The starting design is a 113-residue nanobody that sits against a largely helical face of its target, holo-[acyl-carrier-protein] synthase from an unclassified Candidatus Omnitrophota bacterium. All structures and binding effects described here are computed predictions, not laboratory measurements.

Target sequence: MKILQGIDLVKISRMEAAIKRGGKRFLERVFSKAERKYCSGKRMMFEHYAARFAAKEALIKATGIRLKKGQRLAEIEVRHEKTGKPFLSLTTAMRRAARLDARDRVELSIAHEREYAIANVVIVKPR

Starting nanobody: EVQLVESGGGVVQPGGSLRLSCVASRITSTLLMMAWYRQTPGNQRDWLATIMIFGNTNYADSVKGRFTVSRDNAKNTVYLQMNSLRPEDTALYYCRDDLYEYWGQGTLVTVSS

Backbone model:
Amino acid sequence: MKILQGIDLVKISRMEAAIKRGGKRFLERVFSKAERKYCSGKRMMFEHYAARFAAKEALIKATGIRLKKGQRLAEIEVRHEKTGKPFLSLTTAMRRAARLDARDRVELSIAHEREYAIANVVIVKPR
Amino acid sequence: EVQLVESGGGVVQPGGSLRLSCVASRITSTLLMMAWYRQTPGNQRDWLATIMIFGNTNYADSVKGRFTVSRDNAKNTVYLQMNSLRPEDTALYYCRDDLYEYWGQGTLVTVSS
């Protein structure tokens, strides 16, 4: 059994600045359509954007992947279960890049507060 | 933590050019938003330029048209091309991961006749 872990802390005001400077192209490459719909519908939208970004970065730290030409952070998607619990959904290409197979468990936890968002990713590889 | 190392500083005459480099190592996160700053003695660090991972750039009015920021993502390197240098451009120049607020140690540019 092997355990991988990544954590990322994002200052919400800095994520707001990145979104404003990066514009539509930035948003579409970093956040999936579903993520943008979810976050933009929130009163405190930049907290939610920062949390999603922190989750993607935590996964990258846990797996050690580097984004290559043509790969987008939007391919690491934060989704929610019916209970409201967040989880990560990756495209097939991104799972392969991260060396994640069907037996691997990827667990996500997110918290945010007015100034910061934090995400933790734990990966359990059975063998 | 990411380590940022600037290079390319030196002494140049007014009207001259220099190209600064910032090499990132110990990368634990995407270098989403990178920036150049400069500082003269007794003053705060002044923002000069920002470059987003996908190429969008922004410049301070004081350097617009003379300085160009660029990046090579394959080499994890950000560049600042400085043209038409003036004595008032003399400063310690810093690279910064502007999202996570990590600074390099700086490289000195001196513009003098």
């Amino acid at each position: 059994m092997k355990i991988l872990q990544g954590i990322d802390l994002v200052k919400i005001s800095r994520m707001e600045a990145a979104i404003k400077r990066g514009g539509k192209r930035f948003l579409e490459r970093v956040f999936s359509k579903a993520e943008r719909k979810y976050c933009s519908g929130k009163r405190m939208m930049f907290e939610h954007y920062a949390a999603r970004f922190a989750a993607k970065e935590a996964l990258i730290k846990a797996t050690g992947i580097r984004l290559k030409k043509g790969q987008r952070l939007a391919e690491i998607e934060v989704r929610h279960e019916k209970t409201g619990k967040p989880f990560l959904s990756l495209t097939t290409a991104m799972r392969r890049a991260a060396r994640l197979d069907a037996r691997d468990r990827v667990e996500l936890s997110i918290a945010h507060e007015r100034e910061y968002a934090i995400a933790n990713v734990v990966i359990v590889k059975p063998r | 933590e990411v380590q940022l190392v600037e290079s390319g500083g030196g002494v140049v005459q007014p009207g001259g050019s220099l190209r600064l480099s910032c090499v990132a190592s110990r990368i634990t996160s995407t270098l989403l938003m990178m920036a150049w700053y400069r500082q003269t003695p007794g003053n705060q660090r002044d923002w000069l330029a920002t470059i987003m991972i996908f190429g969008n750039t922004n410049y301070a009015d004081s350097v617009k048209g003379r300085f160009t920021v660029s990046r090579d993502n394959a080499k994890n390197t950000v560049y600042l091309q400085m043209n038409s240098l003036r004595p008032e451009d003399t400063a310690l120049y810093y690279c910064r991961d502007d999202l996570y607020e990590y600074w390099g140690q700086g490289t000195l540019v001196t513009v003098s006749s």

Residues are numbered sequentially along each chain, without an antibody numbering scheme. The nanobody's L32, M33, M52 and L99 cover a mostly nonpolar patch formed by the target's M15, A18, G22, F26 and F53. Around this patch, CDR1 hydrogen bonds to target E57 through T30, while CDR2 reaches target R21 through T50 and target R29 through F54. In CDR3, D98 and E101 form salt bridges with target R14 and K11 respectively, and Y100 hydrogen bonds to target D8.

Every mutation is in the nanobody. Each mutant is compared with the parent sequence, meaning the best design up to that point.

What does E101H do in CDR3?

Prediction: The mutation is deleterious. E101 pairs with target K11 and lies against target R14, whereas histidine touches target R66 in a different binding pose. The negative charge probably helps hold the loop beside these basic residues. The parent sequence stays.

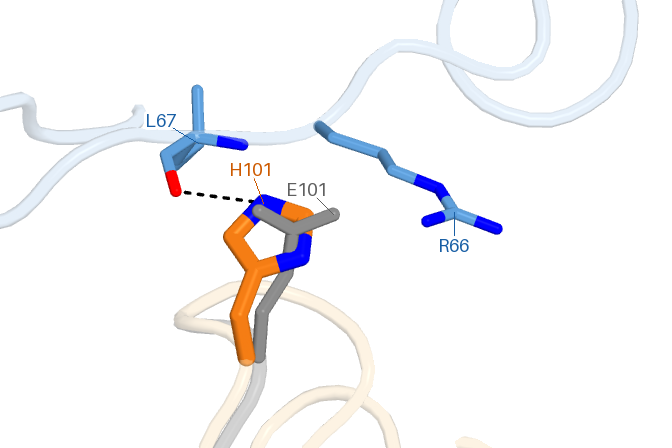
E101H near target R66 and L67, with the old binder laid onto the new pose, the old side chain gray, the new one orange and target residues blue. These views use one predicted model apiece and draw its polar contacts as dashes; only those that persist from model to model count as bonds in the text.

How does T30V fare in CDR1?

Prediction: It is neutral and is not kept. Valine resembles threonine in shape but lacks its hydroxyl. The hydrogen bonds to target E57 give way to contact with target L67, so nonpolar packing may make up for the lost polar interactions.

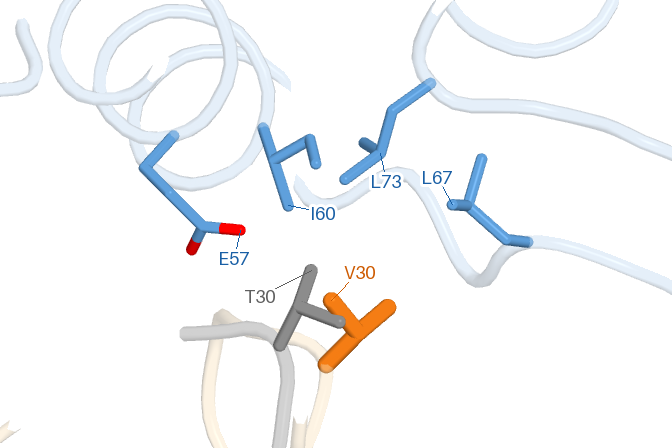
T30V with target E57, I60, L67 and L73.

What happens with N58S in CDR2?

Prediction: This mutant is predicted to bind better and becomes the parent sequence. Asparagine only grazes target R21, while the shorter serine hydrogen bonds to it, plausibly because its hydroxyl is better placed. Elsewhere, T30 gains contact with target L73, and N56 loses its hydrogen bond to the backbone of target G22.

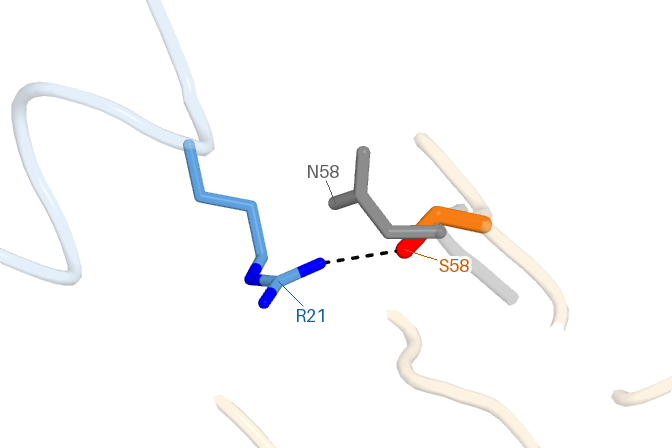
N58S beside target R21.

What if R96G and L99V are combined in CDR3?

Prediction: The pair is strongly disfavored by the calculation and is dropped. Glycine removes a positive charge that sits close to target R14 and makes no lasting contact itself. Leucine at 99 touches target R14, M15 and F53, but the shorter valine reaches only F53.

New salt bridges, from D98 to target R21 and from E101 to target R14, come with the loss of the S58 hydrogen bond and some packing by T30 and M52. A poorly filled nonpolar patch or a more flexible loop could be responsible, and the two mutations cannot be separated here.

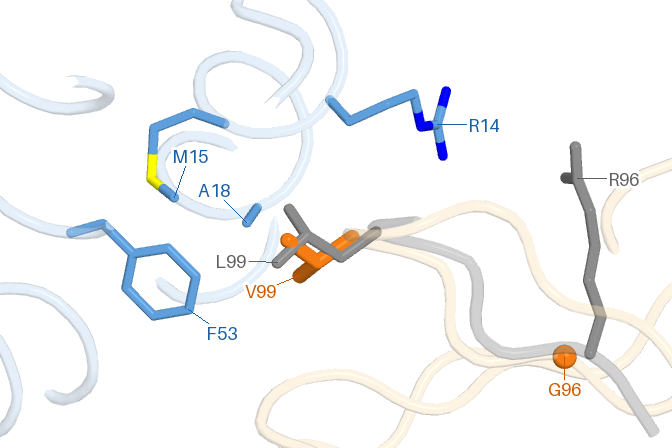
R96G and L99V with target R14, M15, A18 and F53.

What is the effect of E101Q in CDR3?

Prediction: Predicted affinity falls, and the parent sequence stands. Glutamine is about the size of glutamate but uncharged. Like histidine, it gives up target K11 and R14 and lies against target R66 in an altered pose, which strengthens the inference that charge matters here.

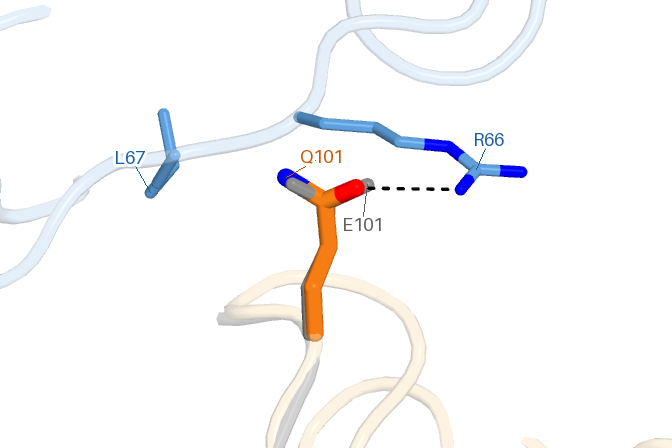
E101Q near target R66 and L67, with the old binder laid onto the new pose.

How do T30S and M33F fare together in CDR1?

Prediction: The mutant is far inferior by the score and is set aside. In the parent sequence, T30 touches target E57 and L73, and M33 touches target A18. Serine removes a methyl group, while phenylalanine puts a rigid ring in place of a flexible chain. The mutant cannot be placed reliably on the target, so its contacts cannot show which change does the harm.

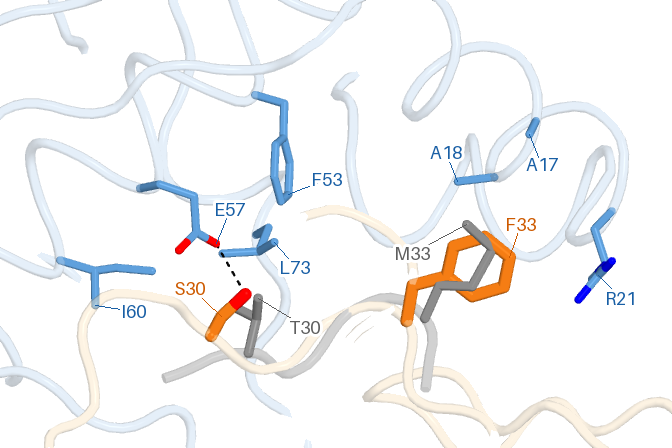
T30S and M33F with target residues including A18, R21, E57 and L73.

What comes of pairing S58D in CDR2 with E101D in CDR3?

Prediction: The combination is deleterious and is not carried forward. D58 turns the hydrogen bond with target R21 into a salt bridge, and D101 pairs with target R14 instead of K11. F54 gains contact with target V30, but T30 leaves target L73 and D98 loses its backbone hydrogen bond to R14. Aspartate may be too short to reach K11, although either mutation could account for the decline.

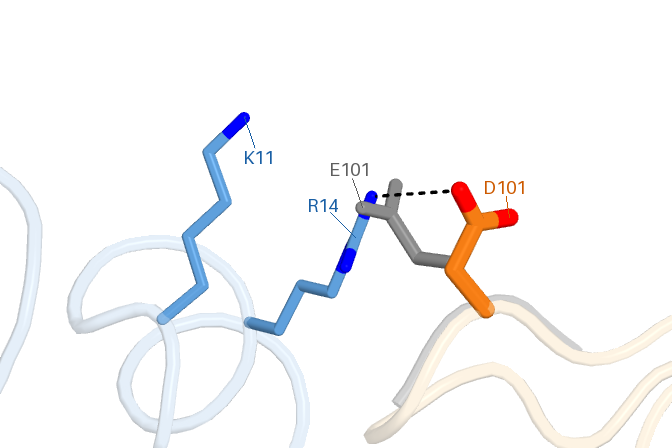
E101D with target K11 and R14.

What does T30I do in CDR1?

Prediction: It is predicted to bind worse, so threonine stays. Isoleucine gives up the side-chain hydrogen bond to target E57, though it has a backbone bond there. It retains contact with target L73 and adds I60 and L67, while M33, F54 and N56 also gain interactions. These gains do not explain the result. Since valine is tolerated, the extra bulk is a likelier cause than the missing hydroxyl alone.

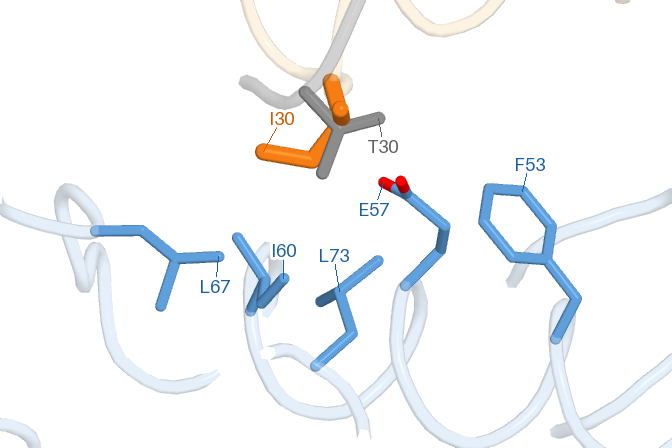
T30I among target F53, E57, I60, L67 and L73.

How does M33W fare in CDR1?

Prediction: It is strongly deleterious on this parent sequence and is not kept. Methionine rests against target A18, but with tryptophan no dependable binding arrangement emerges. The large ring may be hard to accommodate in this design, though there are no reliable contacts to confirm that.

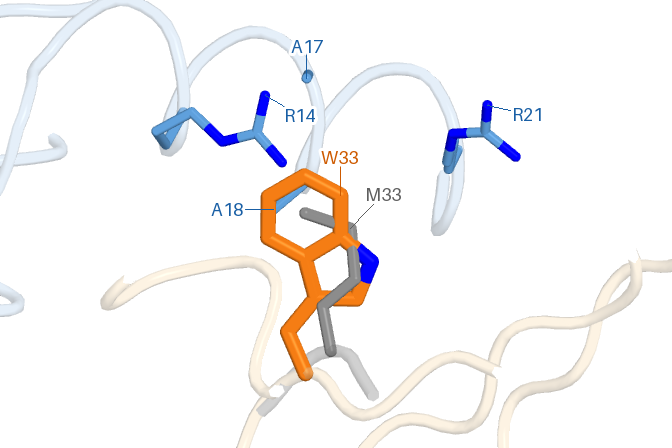
M33W with target R14, A17, A18 and R21.

What happens with F54Y in CDR2?

Prediction: The calculation favors it, and it joins N58S in the parent sequence. Tyrosine preserves the ring's contact with target R29, adds target V30 and hydrogen bonds to the backbone of target L73. N56 also recovers its bond to the backbone of target G22. The added hydroxyl probably provides a polar anchor without sacrificing aromatic packing.

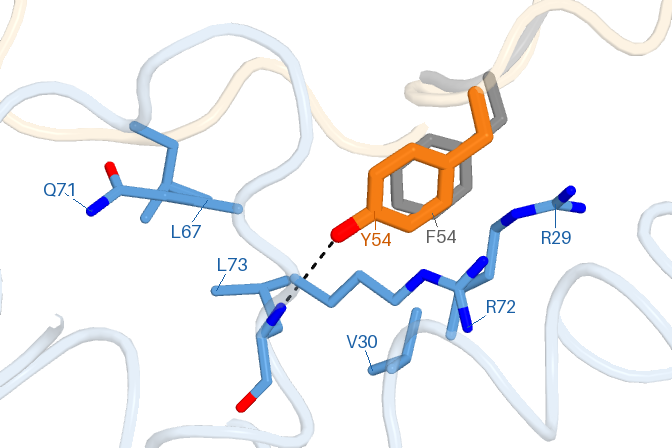
F54Y with target residues including R29, V30 and L73.

What does M33W do now that Y54 is present?

Prediction: This time it is neutral, and the parent sequence is unchanged. Where methionine touches target A18, tryptophan spreads across R14, A17, A18 and R21. Small alanines leave room for a ring, and arginine side chains can lie along it. E101 gains a salt bridge to target R14, while M52 loses contact with target G22.

Only F54Y distinguishes this mutant from the earlier M33W mutant. Y54 may steady the pose enough for tryptophan to be tolerated.

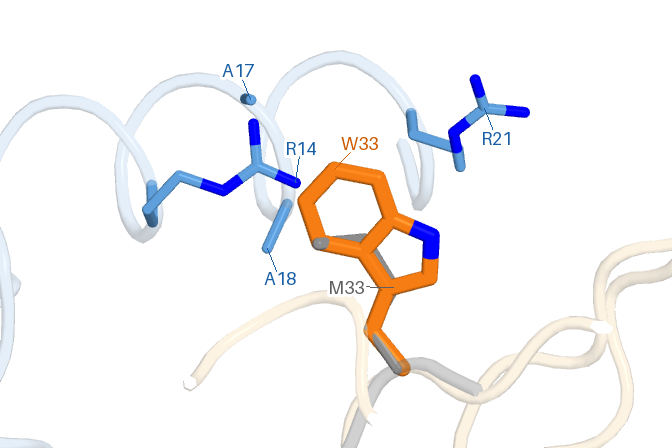
M33W with target R14, A17, A18 and R21.

What is the effect of T28W in CDR1?

Prediction: Predicted affinity is about level, and the mutation is not adopted. Threonine only brushes target E57, I60 and K61, whereas tryptophan settles against I60 and K61. T30 loses its backbone hydrogen bond to E57, which may cancel the gain in packing.

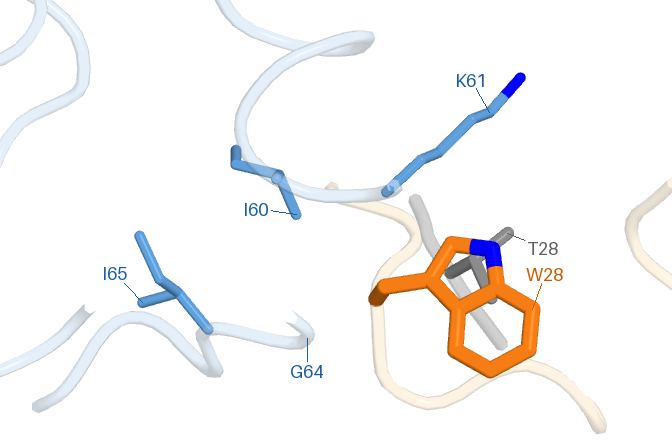
T28W near target I60, K61, G64 and I65.

How does S58F fare in CDR2?

Prediction: It is neutral, so serine remains. The hydrogen bond to target R21 is replaced by an aromatic ring lying against the same residue. Arginine offers both hydrogen bond donors and a flat surface, and here the two ways of engaging it appear comparable.

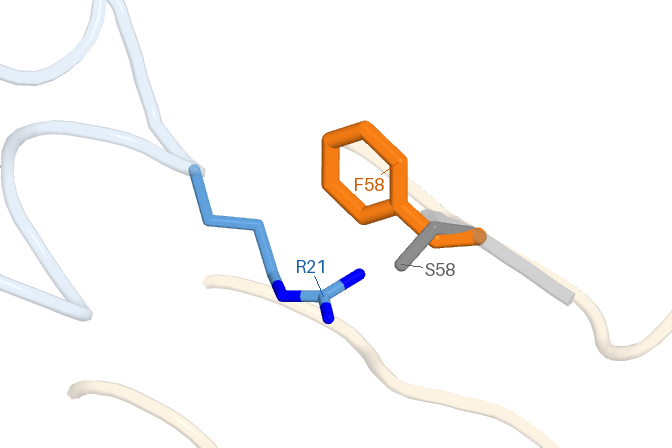
S58F beside target R21.

What does D98P do in CDR3?

Prediction: Predicted affinity falls sharply, and the mutant is discarded. D98 makes a backbone hydrogen bond to target R14, which proline hardly contacts. E101 switches its salt bridge from target K11 to R14, and W47 gains contact with target R21. T30 and I53 lose contact with target L73 and F26 respectively. Proline removes a negative charge and constrains the backbone, and either effect could unsettle the loop.

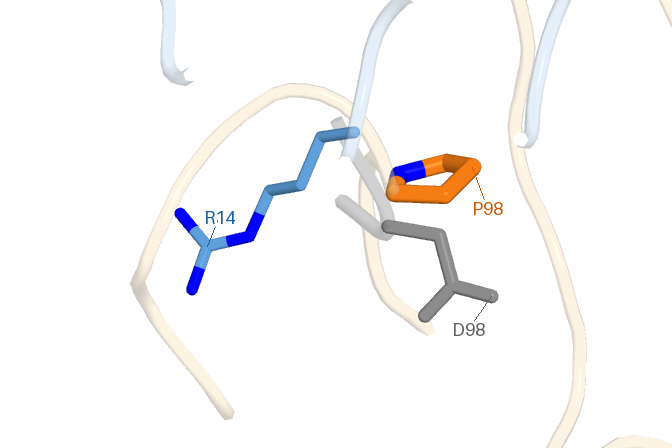
D98P beside target R14.

What happens with L99R in CDR3?

Prediction: The mutant is predicted to bind much worse and is not kept. Arginine forms a salt bridge with target D8 but abandons leucine's contacts with target R14, M15 and F53. Y100 loses its own interactions with D8, and T30 leaves target L73. Together with the mutant containing L99V, this suggests that the site needs a nonpolar side chain long enough to fill it.

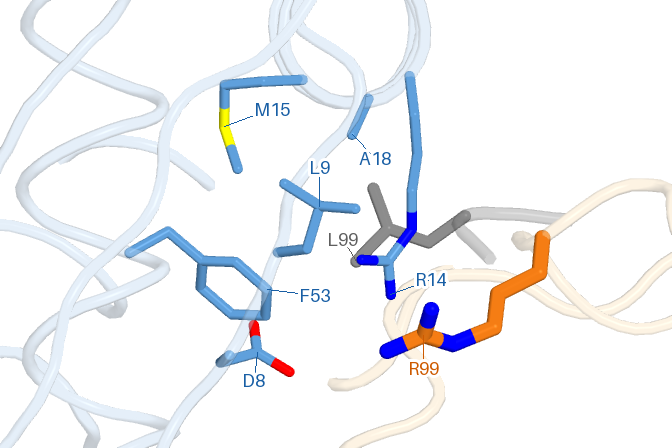
L99R with target residues including D8, R14, M15 and F53.

What if M33W in CDR1 is combined with Y100H in CDR3?

Prediction: The pair is beneficial, and both mutations enter the parent sequence. W33 again extends from target A18 to R14, A17 and R21, while M52 loses target G22. H100 retains tyrosine's hydrogen bond and packing with target D8 and adds contact with target E57. I27 and T28 also gain contacts, together covering target I60, K61 and G64.

A smaller polar ring that can take up a proton plausibly suits these two acidic residues. M33W alone is neutral on the same parent sequence, which points to Y100H or to cooperation between the two, since Y100H is never tested alone.

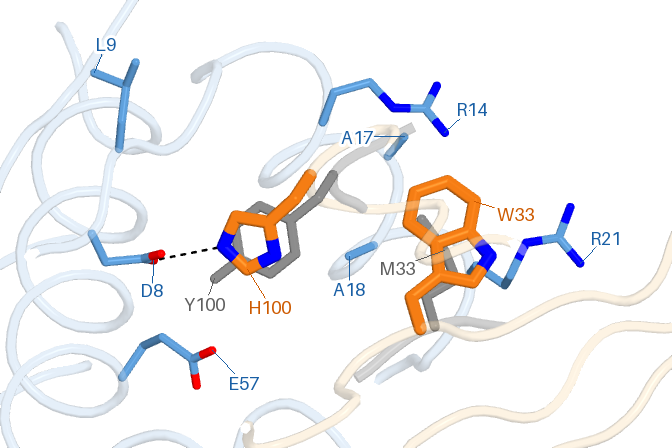
M33W and Y100H with target residues including D8, R14, A17, A18, R21 and E57.

The best design overall carries M33W, F54Y, N58S and Y100H. It is predicted to bind far better than the starting nanobody, and its interface is modelled with confidence.

Final nanobody: EVQLVESGGGVVQPGGSLRLSCVASRITSTLLWMAWYRQTPGNQRDWLATIMIYGNTSYADSVKGRFTVSRDNAKNTVYLQMNSLRPEDTALYYCRDDLHEYWGQGTLVTVSS

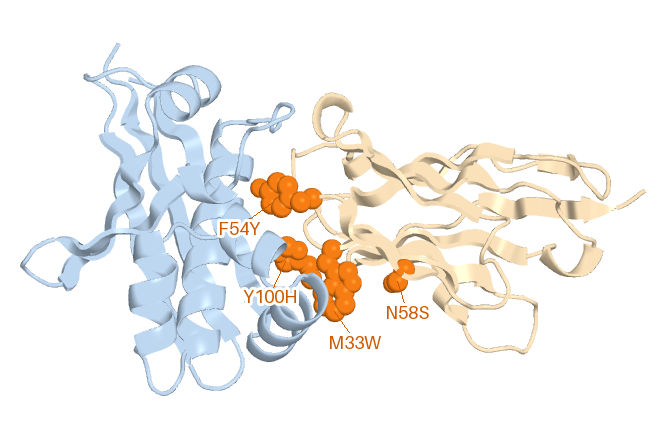
The final complex, with the target pale blue, the nanobody pale orange and the side chains that differ from the start as orange spheres.

Against this target, the predictions favor a nonpolar center surrounded by well-placed polar groups. Nanobody L32, M52, I53 and L99 cover the patch around target M15, F26 and F53, with leucine the best residue tried at 99. In CDR3, the calculation prefers aspartate at 98 beside target R14 and glutamate at 101 to reach target K11. In CDR2, it prefers tyrosine at 54 for its ring and its bond to the target backbone, and accepts serine or phenylalanine at 58 against target R21.

Position 30 suits a compact branched residue, threonine or valine, near target E57. Tryptophan at 33 is tolerated with Y54 and favored when joined by H100, which faces target D8 and E57. The predictions argue against removing the charge at 101, placing proline at 98, arginine at 99 or isoleucine at 30, and introducing a large ring at 33 without Y54. They also show that extra contacts or new salt bridges do not by themselves make a better design.